# Binder design review: a helical minibinder on a DUF91 domain

## The target and its site

The target is a DUF91 domain-containing protein from Cyanophyceae, and the sequence shown may be only one domain of it. The binder is an 81-residue minibinder. Structures and outcomes alike were computed, not measured, so experiments might show different effects on binding.

Target sequence: MLRQSKGKFLFKSESLLEEFIWLHLSSLLNLTKVKKQHIINKQNRADILGVNSLGNLAILELKKGGDKGSIDQLIRYKNNLINDRPQTSEFSKVDFNKDFLLIAVASYFSDSTITYAETKIPGCLLLTYQVKKNFKRRIPFNIDKY

Starting binder sequence: NKRLLEKLAGAKTAESFKKAAEEVLKAFREELKKDPSEENREALISGFMQAMFQAAEGSDSESDKILDVGMDLLDSFLANQ

Modelled complex:
């Protein structure tokens, strides 16, 4: 059963949302794929990593429903990746000396979450999503910046 | 797999969609045995999602049921890889 939140149709699982965003990373966000489910350490796993054409690493945190905890997760992942830079070939296009793009995707963000993000990581991109029933577009998915 | 995806995209009921979707995902498992590349996997999953959304668009009365069934089947498929 699809879950409806604030009049939006949503994915049933974060895995489906993650797979959809990953498959459409270029067309939705203008990012090149770097890695999914990157293990930072035993306690931390980044959902999606991408890179823009300028070499900025993008860190995406996804929630299938309303956001909870993404801002603190993004801060933690950024700090760990600055301090322990991956050397594998998936990261060859990343310039770790450039600022990271921090992106949260959820069905909605509370006012307190928006204020927190603006305070802690100004420039963080907060994106809301919904699955569309009318599929005359190439990508049946709506994504809006807050 | 193109004919199977077209049959899936054209399904009008959740029951016919489920039957077609199980057939597609069975074929996908065989295809992935032959070509396990990430590019092939991504293309197959993208094709399934496109067919699911197209079937849901084509069936006003059963759109939500089709999406529900399709997402359940795709979740199970992804978990078993």
């Amino acid at each position: 059963m699809l879950r409806q939140s604030k009049g939006k149709f949503l994915f049933k699982s974060e895995s489906l949302l993650e797979e959809f965003i990953w498959l459409h990373l270029s067309s939705l966000l203008n990012l090149t794929k770097v890695k999914k489910q990157h293990i930072i350490n035993k306690q931390n796993r980044a959902d999606i990593l991408g890179v823009n054409s300028l070499g900025n690493l993008a860190i995406l945190e996804l929630k299938k429903g309303g956001d909870k905890g993404s801002i603190d997760q993004l801060i933690r992942y950024k700090n760990n990746l600055i301090n322990d830079r991956p050397q594998t070939s998936e990261f060859s296009k990343v310039d770790f000396n450039k600022d990271f793009l921090l992106i949260a995707v959820a069905s909605y963000f509370s006012d307190s979450t928006i204020t927190y993000a603006e305070t802690k990581i100004p420039g963080c991109l907060l994106l809301t999503y919904q699955v569309k029933k009318n599929f005359k577009r190439r990508i049946p998915f709506n994504i809006d910046k807050y | 797999n193109k004919r199977l995806l077209e049959k899936l995209a054209g399904a009008k009921t959740a029951e016919s969609f489920k039957k077609a979707a199980e057939e597609v995902l069975k074929a996908f498992r065989e295809e992935l045995k032959k070509d396990p590349s990430e590019e092939n996997r991504e293309a197959l999953i993208s094709g399934f999602m496109q067919a699911m959304f197209q079937a849901a668009e084509g069936s006003d009365s059963e759109s939500d049921k089709i999406l529900d069934v399709g997402m359940d089947l795709l979740d199970s498929f992804l978990a078993n890889q």

The site combines hydrophobic and basic surface. A target helix offers Leu16, Glu19, Phe20, Trp22 and Leu23. Beside it lie the loop around Phe11, Lys12 and Ser13, the strand residues Lys33 and Lys36, and a basic stretch from Lys132 to Pro140.

The starting binder met this surface with its helices 3 and 4. On helix 3, Arg41 and Glu42 formed salt bridges with target Glu19 and Lys33, while Ile45, Met49 and Phe53 covered hydrophobic residues. On helix 4, Asp68 and Asp72 paired with target Lys12, and Met71 lay against Phe11, Lys12 and Leu16. Each step below altered the running best, which was replaced only when a step came out ahead.

## The acidic contacts of helices 3 and 4

Step 1 combined Glu42Gly + Ser63Asp + Leu67Ile. It came out far behind in the prediction, and the starting design stayed the running best. Glu42 had bridged target Lys33, hydrogen-bonded to Trp22 and covered Leu23; Ser63 made only slight contact with Lys133, and Leu67 had no steady contact. The model gave no trustworthy placement for the variant. Glycine has no side chain to replace Glu42's contacts, which probably contributed.

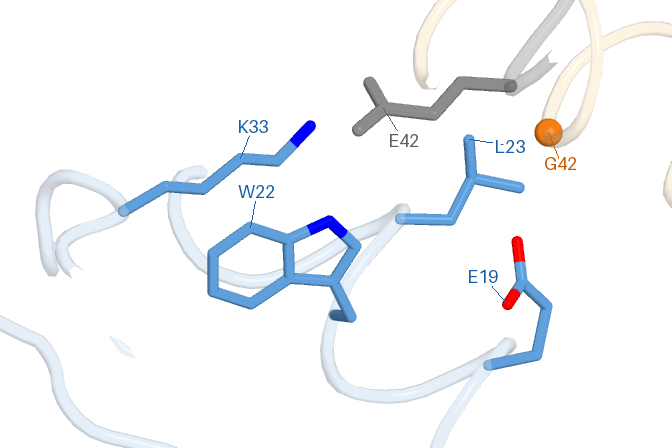
Glu42Gly in close-up, with the old side chain in gray, the new one in orange and target residues Glu19, Trp22, Leu23 and Lys33 in blue. Each close-up shows one of several predicted models, with close polar atoms joined by dashes; the text counts only contacts that most of the models share.

Step 2 tried Asp64Ser + Leu67Asn + Leu78Phe on the same design. This trio was expected to reduce affinity severely and was dropped. Asp64 had formed a salt bridge with target Lys133 and touched Phe9, whereas Leu67 had no steady partner and Leu78 only grazed Leu16. Again the predicted placement was unreliable. Serine cannot supply the negative charge that faced Lys133, a likely part of the loss.

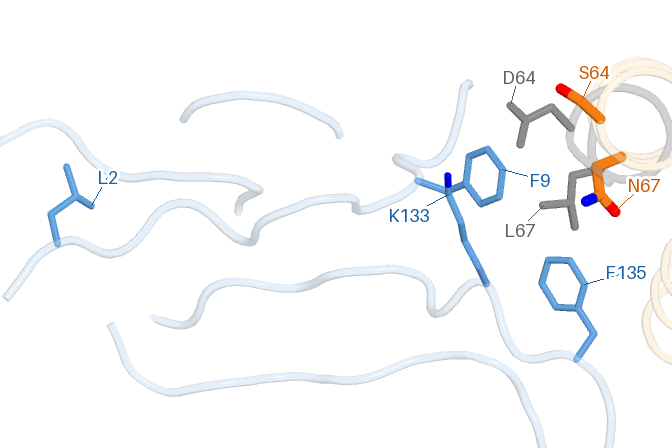
Asp64Ser and Leu67Asn in close-up, with target residues Leu2, Phe9, Lys133 and Phe135.

## The end of helix 3 and the face of helix 4

Step 3 introduced Ser46Lys + Glu57Lys. The modelled interface improved, and both substitutions were carried forward. Lys46 made light contact with target Leu23 and His24, where Ser46 had brushed Leu23 alone. At 57, contact with Phe135 became weaker, not stronger. Elsewhere, binder Phe53 gained contact with Ile139. These small changes do not clearly explain the gain.

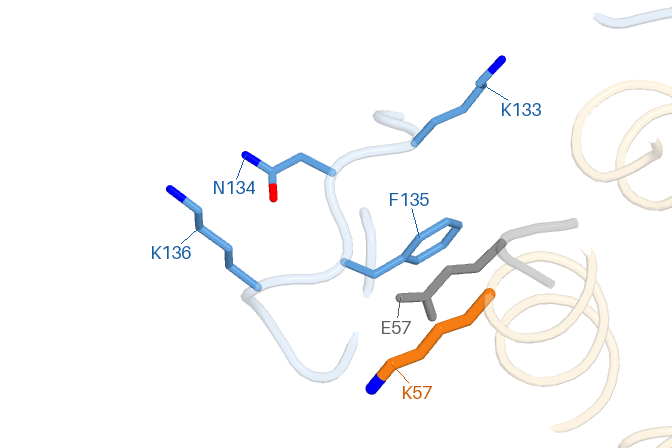
Glu57Lys in close-up, with target residues Lys133, Asn134, Phe135 and Lys136.

Step 4 brought in Ser61Asp + Ser63Pro + Met71Gln. The trio was inferior by the score, and the running best kept its place. Gln71 hydrogen-bonded to the backbone of target Lys12 and still covered Lys12 and Leu16, but the contacts Met71 had made with Leu2 and Phe11 were gone. Asp61 touched nothing, Pro63 lost a slight contact with Lys133, and contacts from Phe53 to Ile139 and Asp64 to Lys133 also disappeared. The lost hydrophobic contact may have outweighed the new hydrogen bond.

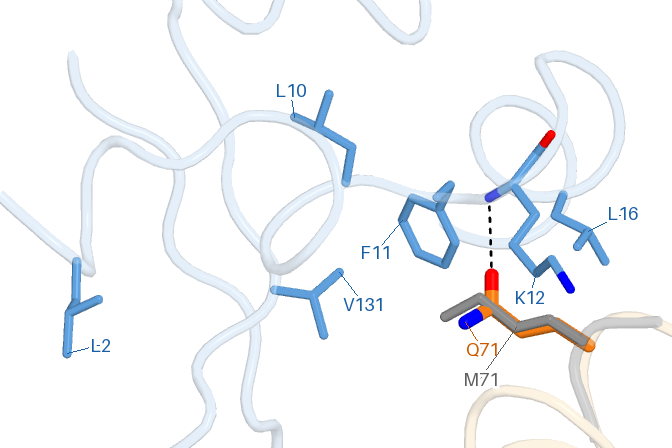
Met71Gln in close-up, with target residues Leu2, Leu10, Phe11, Lys12, Leu16 and Val131.

Step 5 tested Lys46Met + Leu67Val + Asp72Tyr. It was expected to hurt badly, and none of the three was kept. Asp72 had held a salt bridge with target Lys12, Leu67 had rested on Leu2, and Lys46 had made only light contacts. No dependable pose came back. Tyrosine lacks the negative charge that paired with Lys12, which may be one cause.

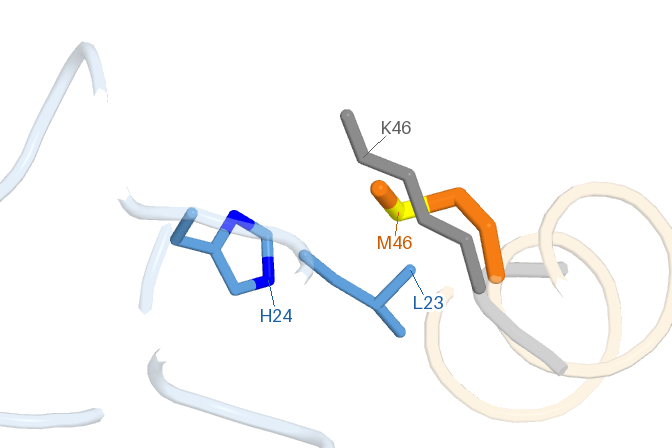
Lys46Met in close-up, with target residues Leu23 and His24.

Step 6 paired Ala56Met with Asp75Glu. The modelled interface deteriorated sharply, so the pair was discarded. Residue 56 had no steady target contact before or after. Asp75, however, had hydrogen-bonded to target Ser13 and covered Leu16; Glu75 only grazed Ser13, Ser15 and Leu16. The charge was unchanged, so the longer side chain may simply have fitted less well.

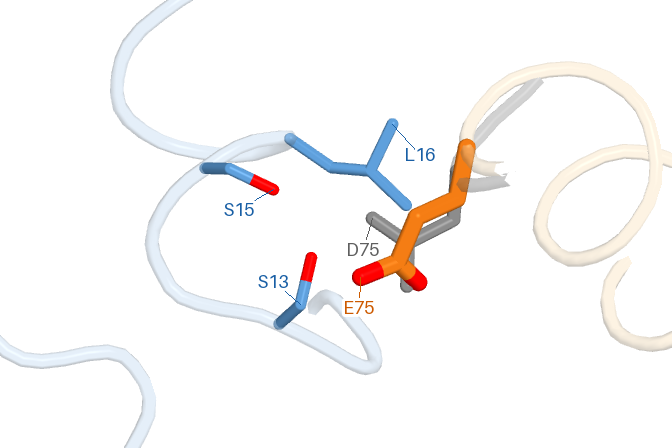
Asp75Glu in close-up, with target residues Ser13, Ser15 and Leu16.

## From Glu42 to the middle of helix 4

Step 7 combined Glu42Met + Lys46Ala + Ser63Asp. It fell far behind in the prediction and was not adopted. Glu42 again gave up its bridge to target Lys33 and its hydrogen bond to Trp22, while Lys46 and Ser63 had only slight contacts to lose. The pose could not be trusted. Methionine is hydrophobic but uncharged, so it could not replace the ionic contact with Lys33.

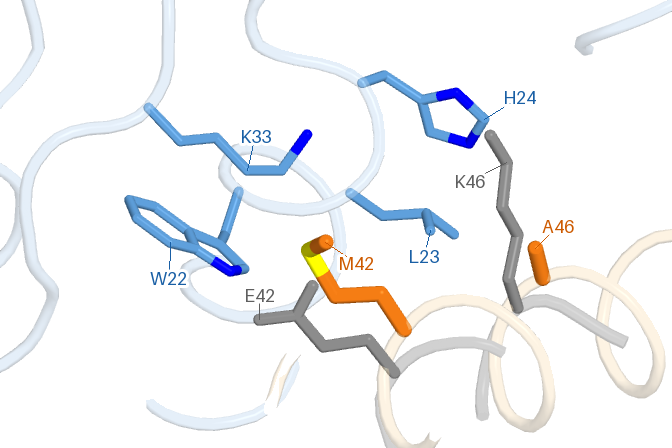
Glu42Met and Lys46Ala in close-up, with target residues Trp22, Leu23, His24 and Lys33.

Step 8 joined Gln50Glu + Leu67Phe + Met71Gln. The trio came out ahead, and all three became part of the running best. Glu50 formed a salt bridge with target Arg138 and touched Ile139, where Gln50 had only brushed Arg138. Phe67 exchanged Leu67's contact with Leu2 for contacts with Lys8, Val131 and Lys132. Gln71 kept Phe11, Lys12 and Leu16 and added a hydrogen bond to the backbone of Lys12. Asp64 lost its contact with Lys133. The new charge pair and the larger aromatic surface plausibly helped, but their shares cannot be separated.

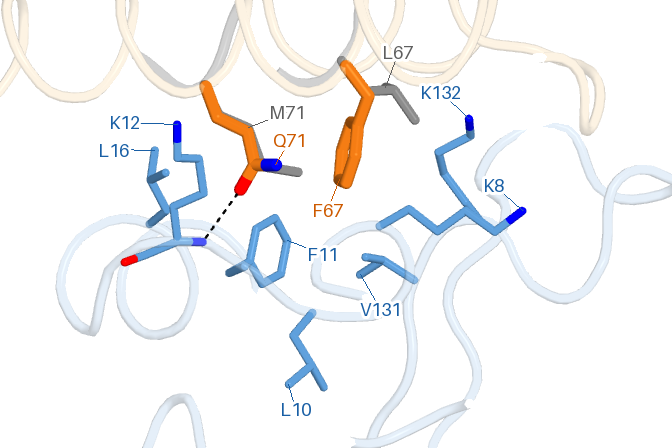
Met71Gln and Leu67Phe in close-up, with target residues Lys8, Leu10, Phe11, Lys12, Leu16, Val131 and Lys132.

Step 9 set Gln71Met beside Leu74Ile. The pair was expected to reduce affinity heavily, and Gln71 and Leu74 were retained. Met71 covered the same three target residues but lost the hydrogen bond to Lys12, while Ile74 still met Leu16. Met49 also lost Phe20, and Asp68 no longer packed against Lys12. Methionine's lack of a polar group accounts for the missing hydrogen bond, though perhaps not for the whole drop.

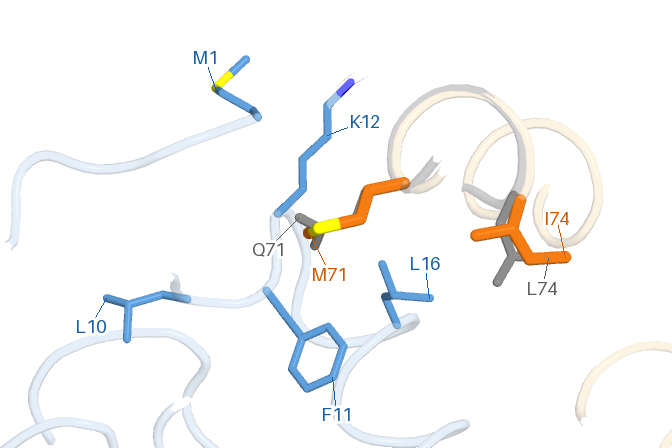
Gln71Met and Leu74Ile in close-up, with target residues Met1, Leu10, Phe11, Lys12 and Leu16.

## Phe53 and the Arg138 loop

Step 10 gathered Arg41Gln + Phe53Trp + Gly58Gln. By the score it was much inferior, leaving the running best unchanged. Gln41 lost the salt bridge with target Glu19. Trp53 kept Phe20 and Pro140 and gained Val131, but gave up Phe11 and Ile139. Gln58 lost slight contacts with Lys132 and Phe135. The missing positive charge at 41 is one plausible cause among three changes.

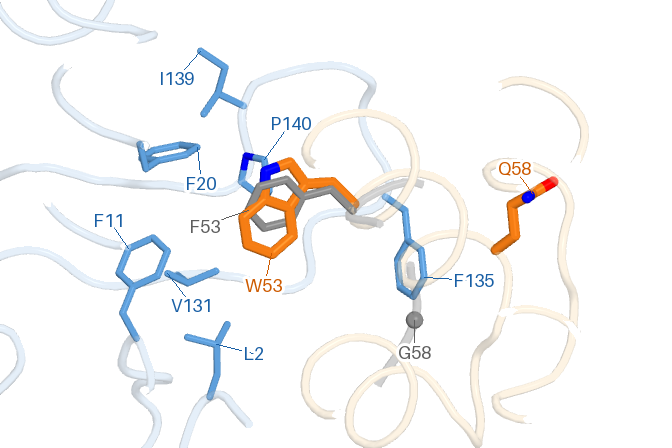
Phe53Trp and Gly58Gln in close-up, with target residues Leu2, Phe11, Phe20, Val131, Phe135, Ile139 and Pro140.

Step 11 placed Glu50Val with Phe53Tyr. A large loss was predicted, and neither was carried forward. Val50 merely brushed target Arg138, losing the salt bridge and the contact with Ile139. Tyr53 held Phe20 and Pro140 but not Phe11 or Ile139. Valine's lack of charge explains the broken bridge; tyrosine's added polarity may also have suited this hydrophobic pocket poorly.

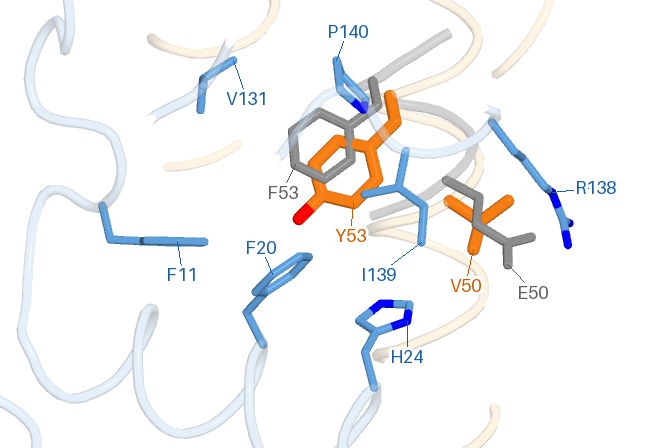
Phe53Tyr and Glu50Val in close-up, with target residues Phe11, Phe20, His24, Val131, Arg138, Ile139 and Pro140.

Step 12 tried Glu50Tyr + Gln71Ile. The modelled interface worsened greatly, and both were rejected. Tyr50 had no steady contact, so the bridge to target Arg138 vanished. Ile71 reached Leu16 and Phe20 but lost Phe11, Lys12 and the hydrogen bond. New contacts arose elsewhere, including a salt bridge from Glu38 to Lys36. They evidently did not compensate for the lost polar contacts.

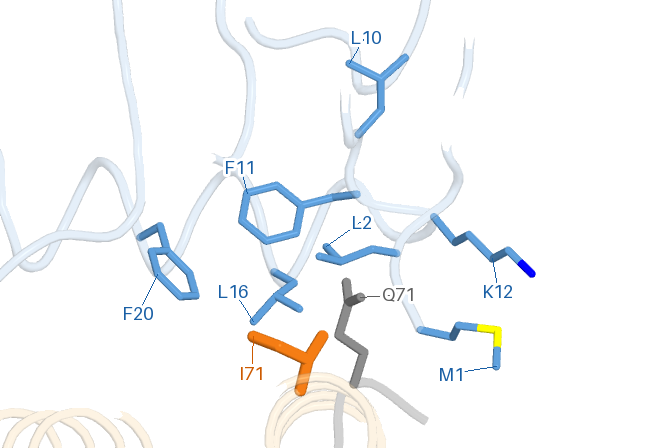
Gln71Ile in close-up, with target residues Met1, Leu2, Leu10, Phe11, Lys12, Leu16 and Phe20.

## The Lys12 and His24 edges

Step 13 changed Lys46His + Asp68Ala. It was expected to weaken binding strongly, so Lys46 and Asp68 remained. His46 moved its contact from target His24 to Leu23. Ala68 only grazed Lys12, losing the salt bridge, and Phe53 lost Phe11. Removing the negative charge beside Lys12 is the likelier source of harm, though the pair was not separated.

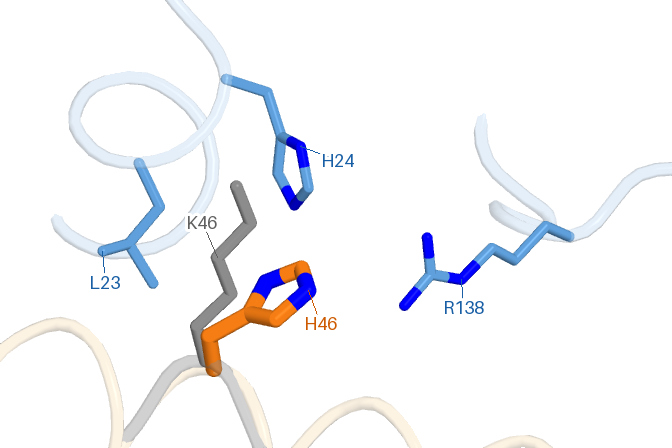
Lys46His in close-up, with target residues Leu23, His24 and Arg138.

Step 14 matched Gly58Tyr with Asp72Glu. The prediction put it well behind, and the pair was abandoned. Glu72 preserved the salt bridge with target Lys12. Tyr58 lost Gly58's faint contacts with Lys132 and Phe135, and Phe53 lost Phe11. Such modest changes do not account for so large a drop.

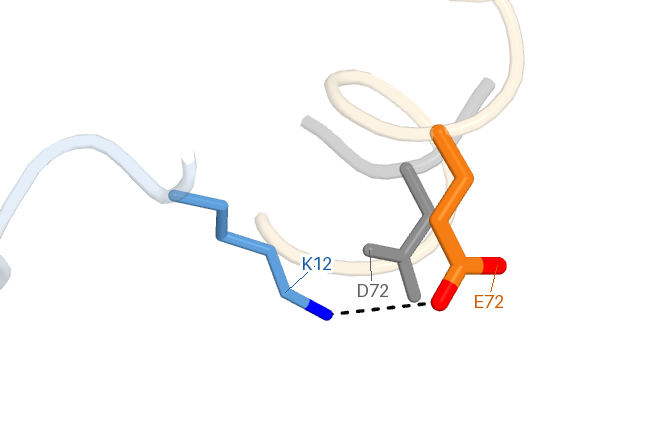
Asp72Glu in close-up, with target residue Lys12.

## Positions 42, 50, 53, 68 and 71

Step 15 assembled Glu42Trp + Glu50Gln + Gln71Trp. It ranked far below the running best, which was kept. The original residues had supplied salt bridges to target Lys33 and Arg138 and a hydrogen bond to the backbone of Lys12. No reliable pose emerged for the variant. Two negative charges facing basic residues were removed together, a probable contributor.

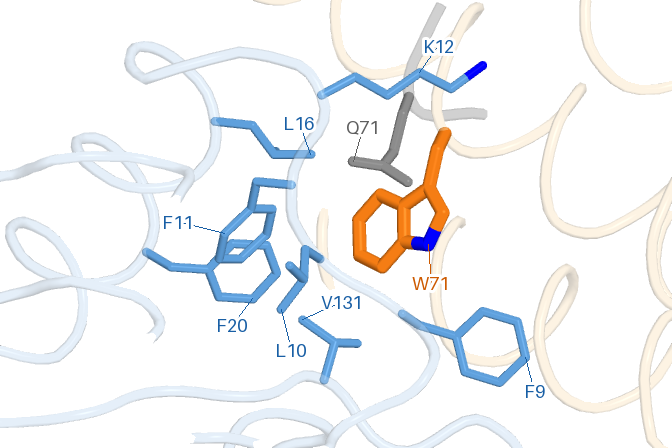
Gln71Trp in close-up, with target residues Phe9, Leu10, Phe11, Lys12, Leu16, Phe20 and Val131.

Step 16 united Phe53Arg + Asp68Glu + Gln71Trp. Affinity was expected to fall steeply, and the running best stood. The binder shifted on the target: Arg53 lay near Phe135, Lys136 and Arg137, with like charge close to Arg138. Glu68 only grazed Lys133, losing Lys12, and Trp71 moved to a new set including Leu2, Val131 and Phe135. Ile45 lost Glu19 and Leu23. Placing a positive charge in a basic region probably counted against Arg53.

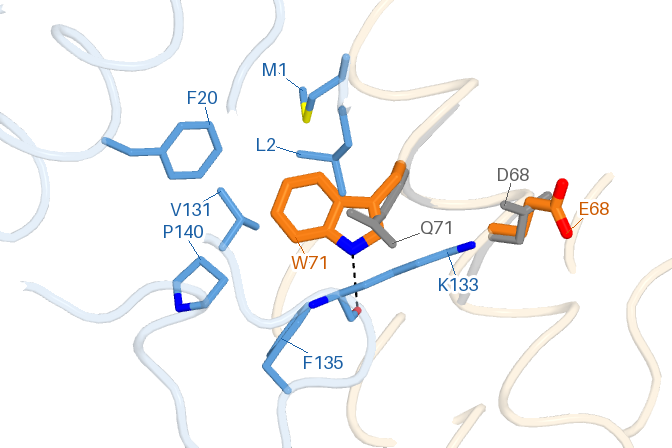
Gln71Trp and Asp68Glu in close-up, with the old binder laid onto the new pose and target residues Met1, Leu2, Phe20, Val131, Lys133, Phe135 and Pro140.

The overall best was therefore the design from step 8, carrying Ser46Lys, Gln50Glu, Glu57Lys, Leu67Phe and Met71Gln. It was predicted to be far better than the start, with a confident modelled interface.

Final binder sequence: NKRLLEKLAGAKTAESFKKAAEEVLKAFREELKKDPSEENREALIKGFMEAMFQAAKGSDSESDKIFDVGQDLLDSFLANQ

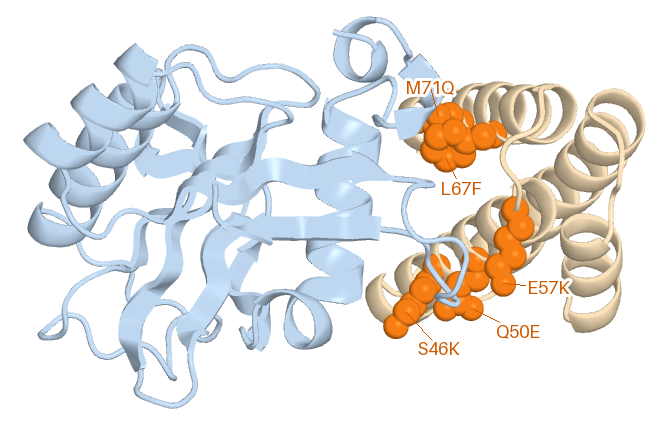
The whole final complex, with the target in pale blue, the binder in pale orange and the side chains that differ from the start as orange spheres.

## What this target wants from a binder

The predictions favor acidic side chains opposite the target's basic residues: Glu42 for Lys33, Glu50 for Arg138, and Asp68 and Asp72 for Lys12. Every replacement tried at 42, and every one tried at 50 once glutamate was there, ranked far worse, always alongside other changes. Charge alone may not suffice, because Asp68Glu, Asp72Glu and Asp75Glu also appeared in losing combinations. Arg41, facing Glu19, is the matching basic contact.

Position 53 favors phenylalanine among Phe11, Phe20, Ile139 and Pro140; tryptophan, tyrosine and arginine all featured in large predicted losses. At 67, phenylalanine belonged to a winning trio, while isoleucine, asparagine and valine appeared only in losing ones.

Position 71 favors glutamine, but with a caveat: it arrived in one losing trio and one winning trio. Once it was established, methionine, isoleucine and tryptophan all accompanied large losses.

Lys46 and Lys57 came in together, so neither can claim the gain, and their contacts leave it unexplained. The safest reading is to keep the acidic contacts and the Phe53 packing, avoid uncharged replacements at 42 and 50, and test substitutions singly, since no step here isolated one.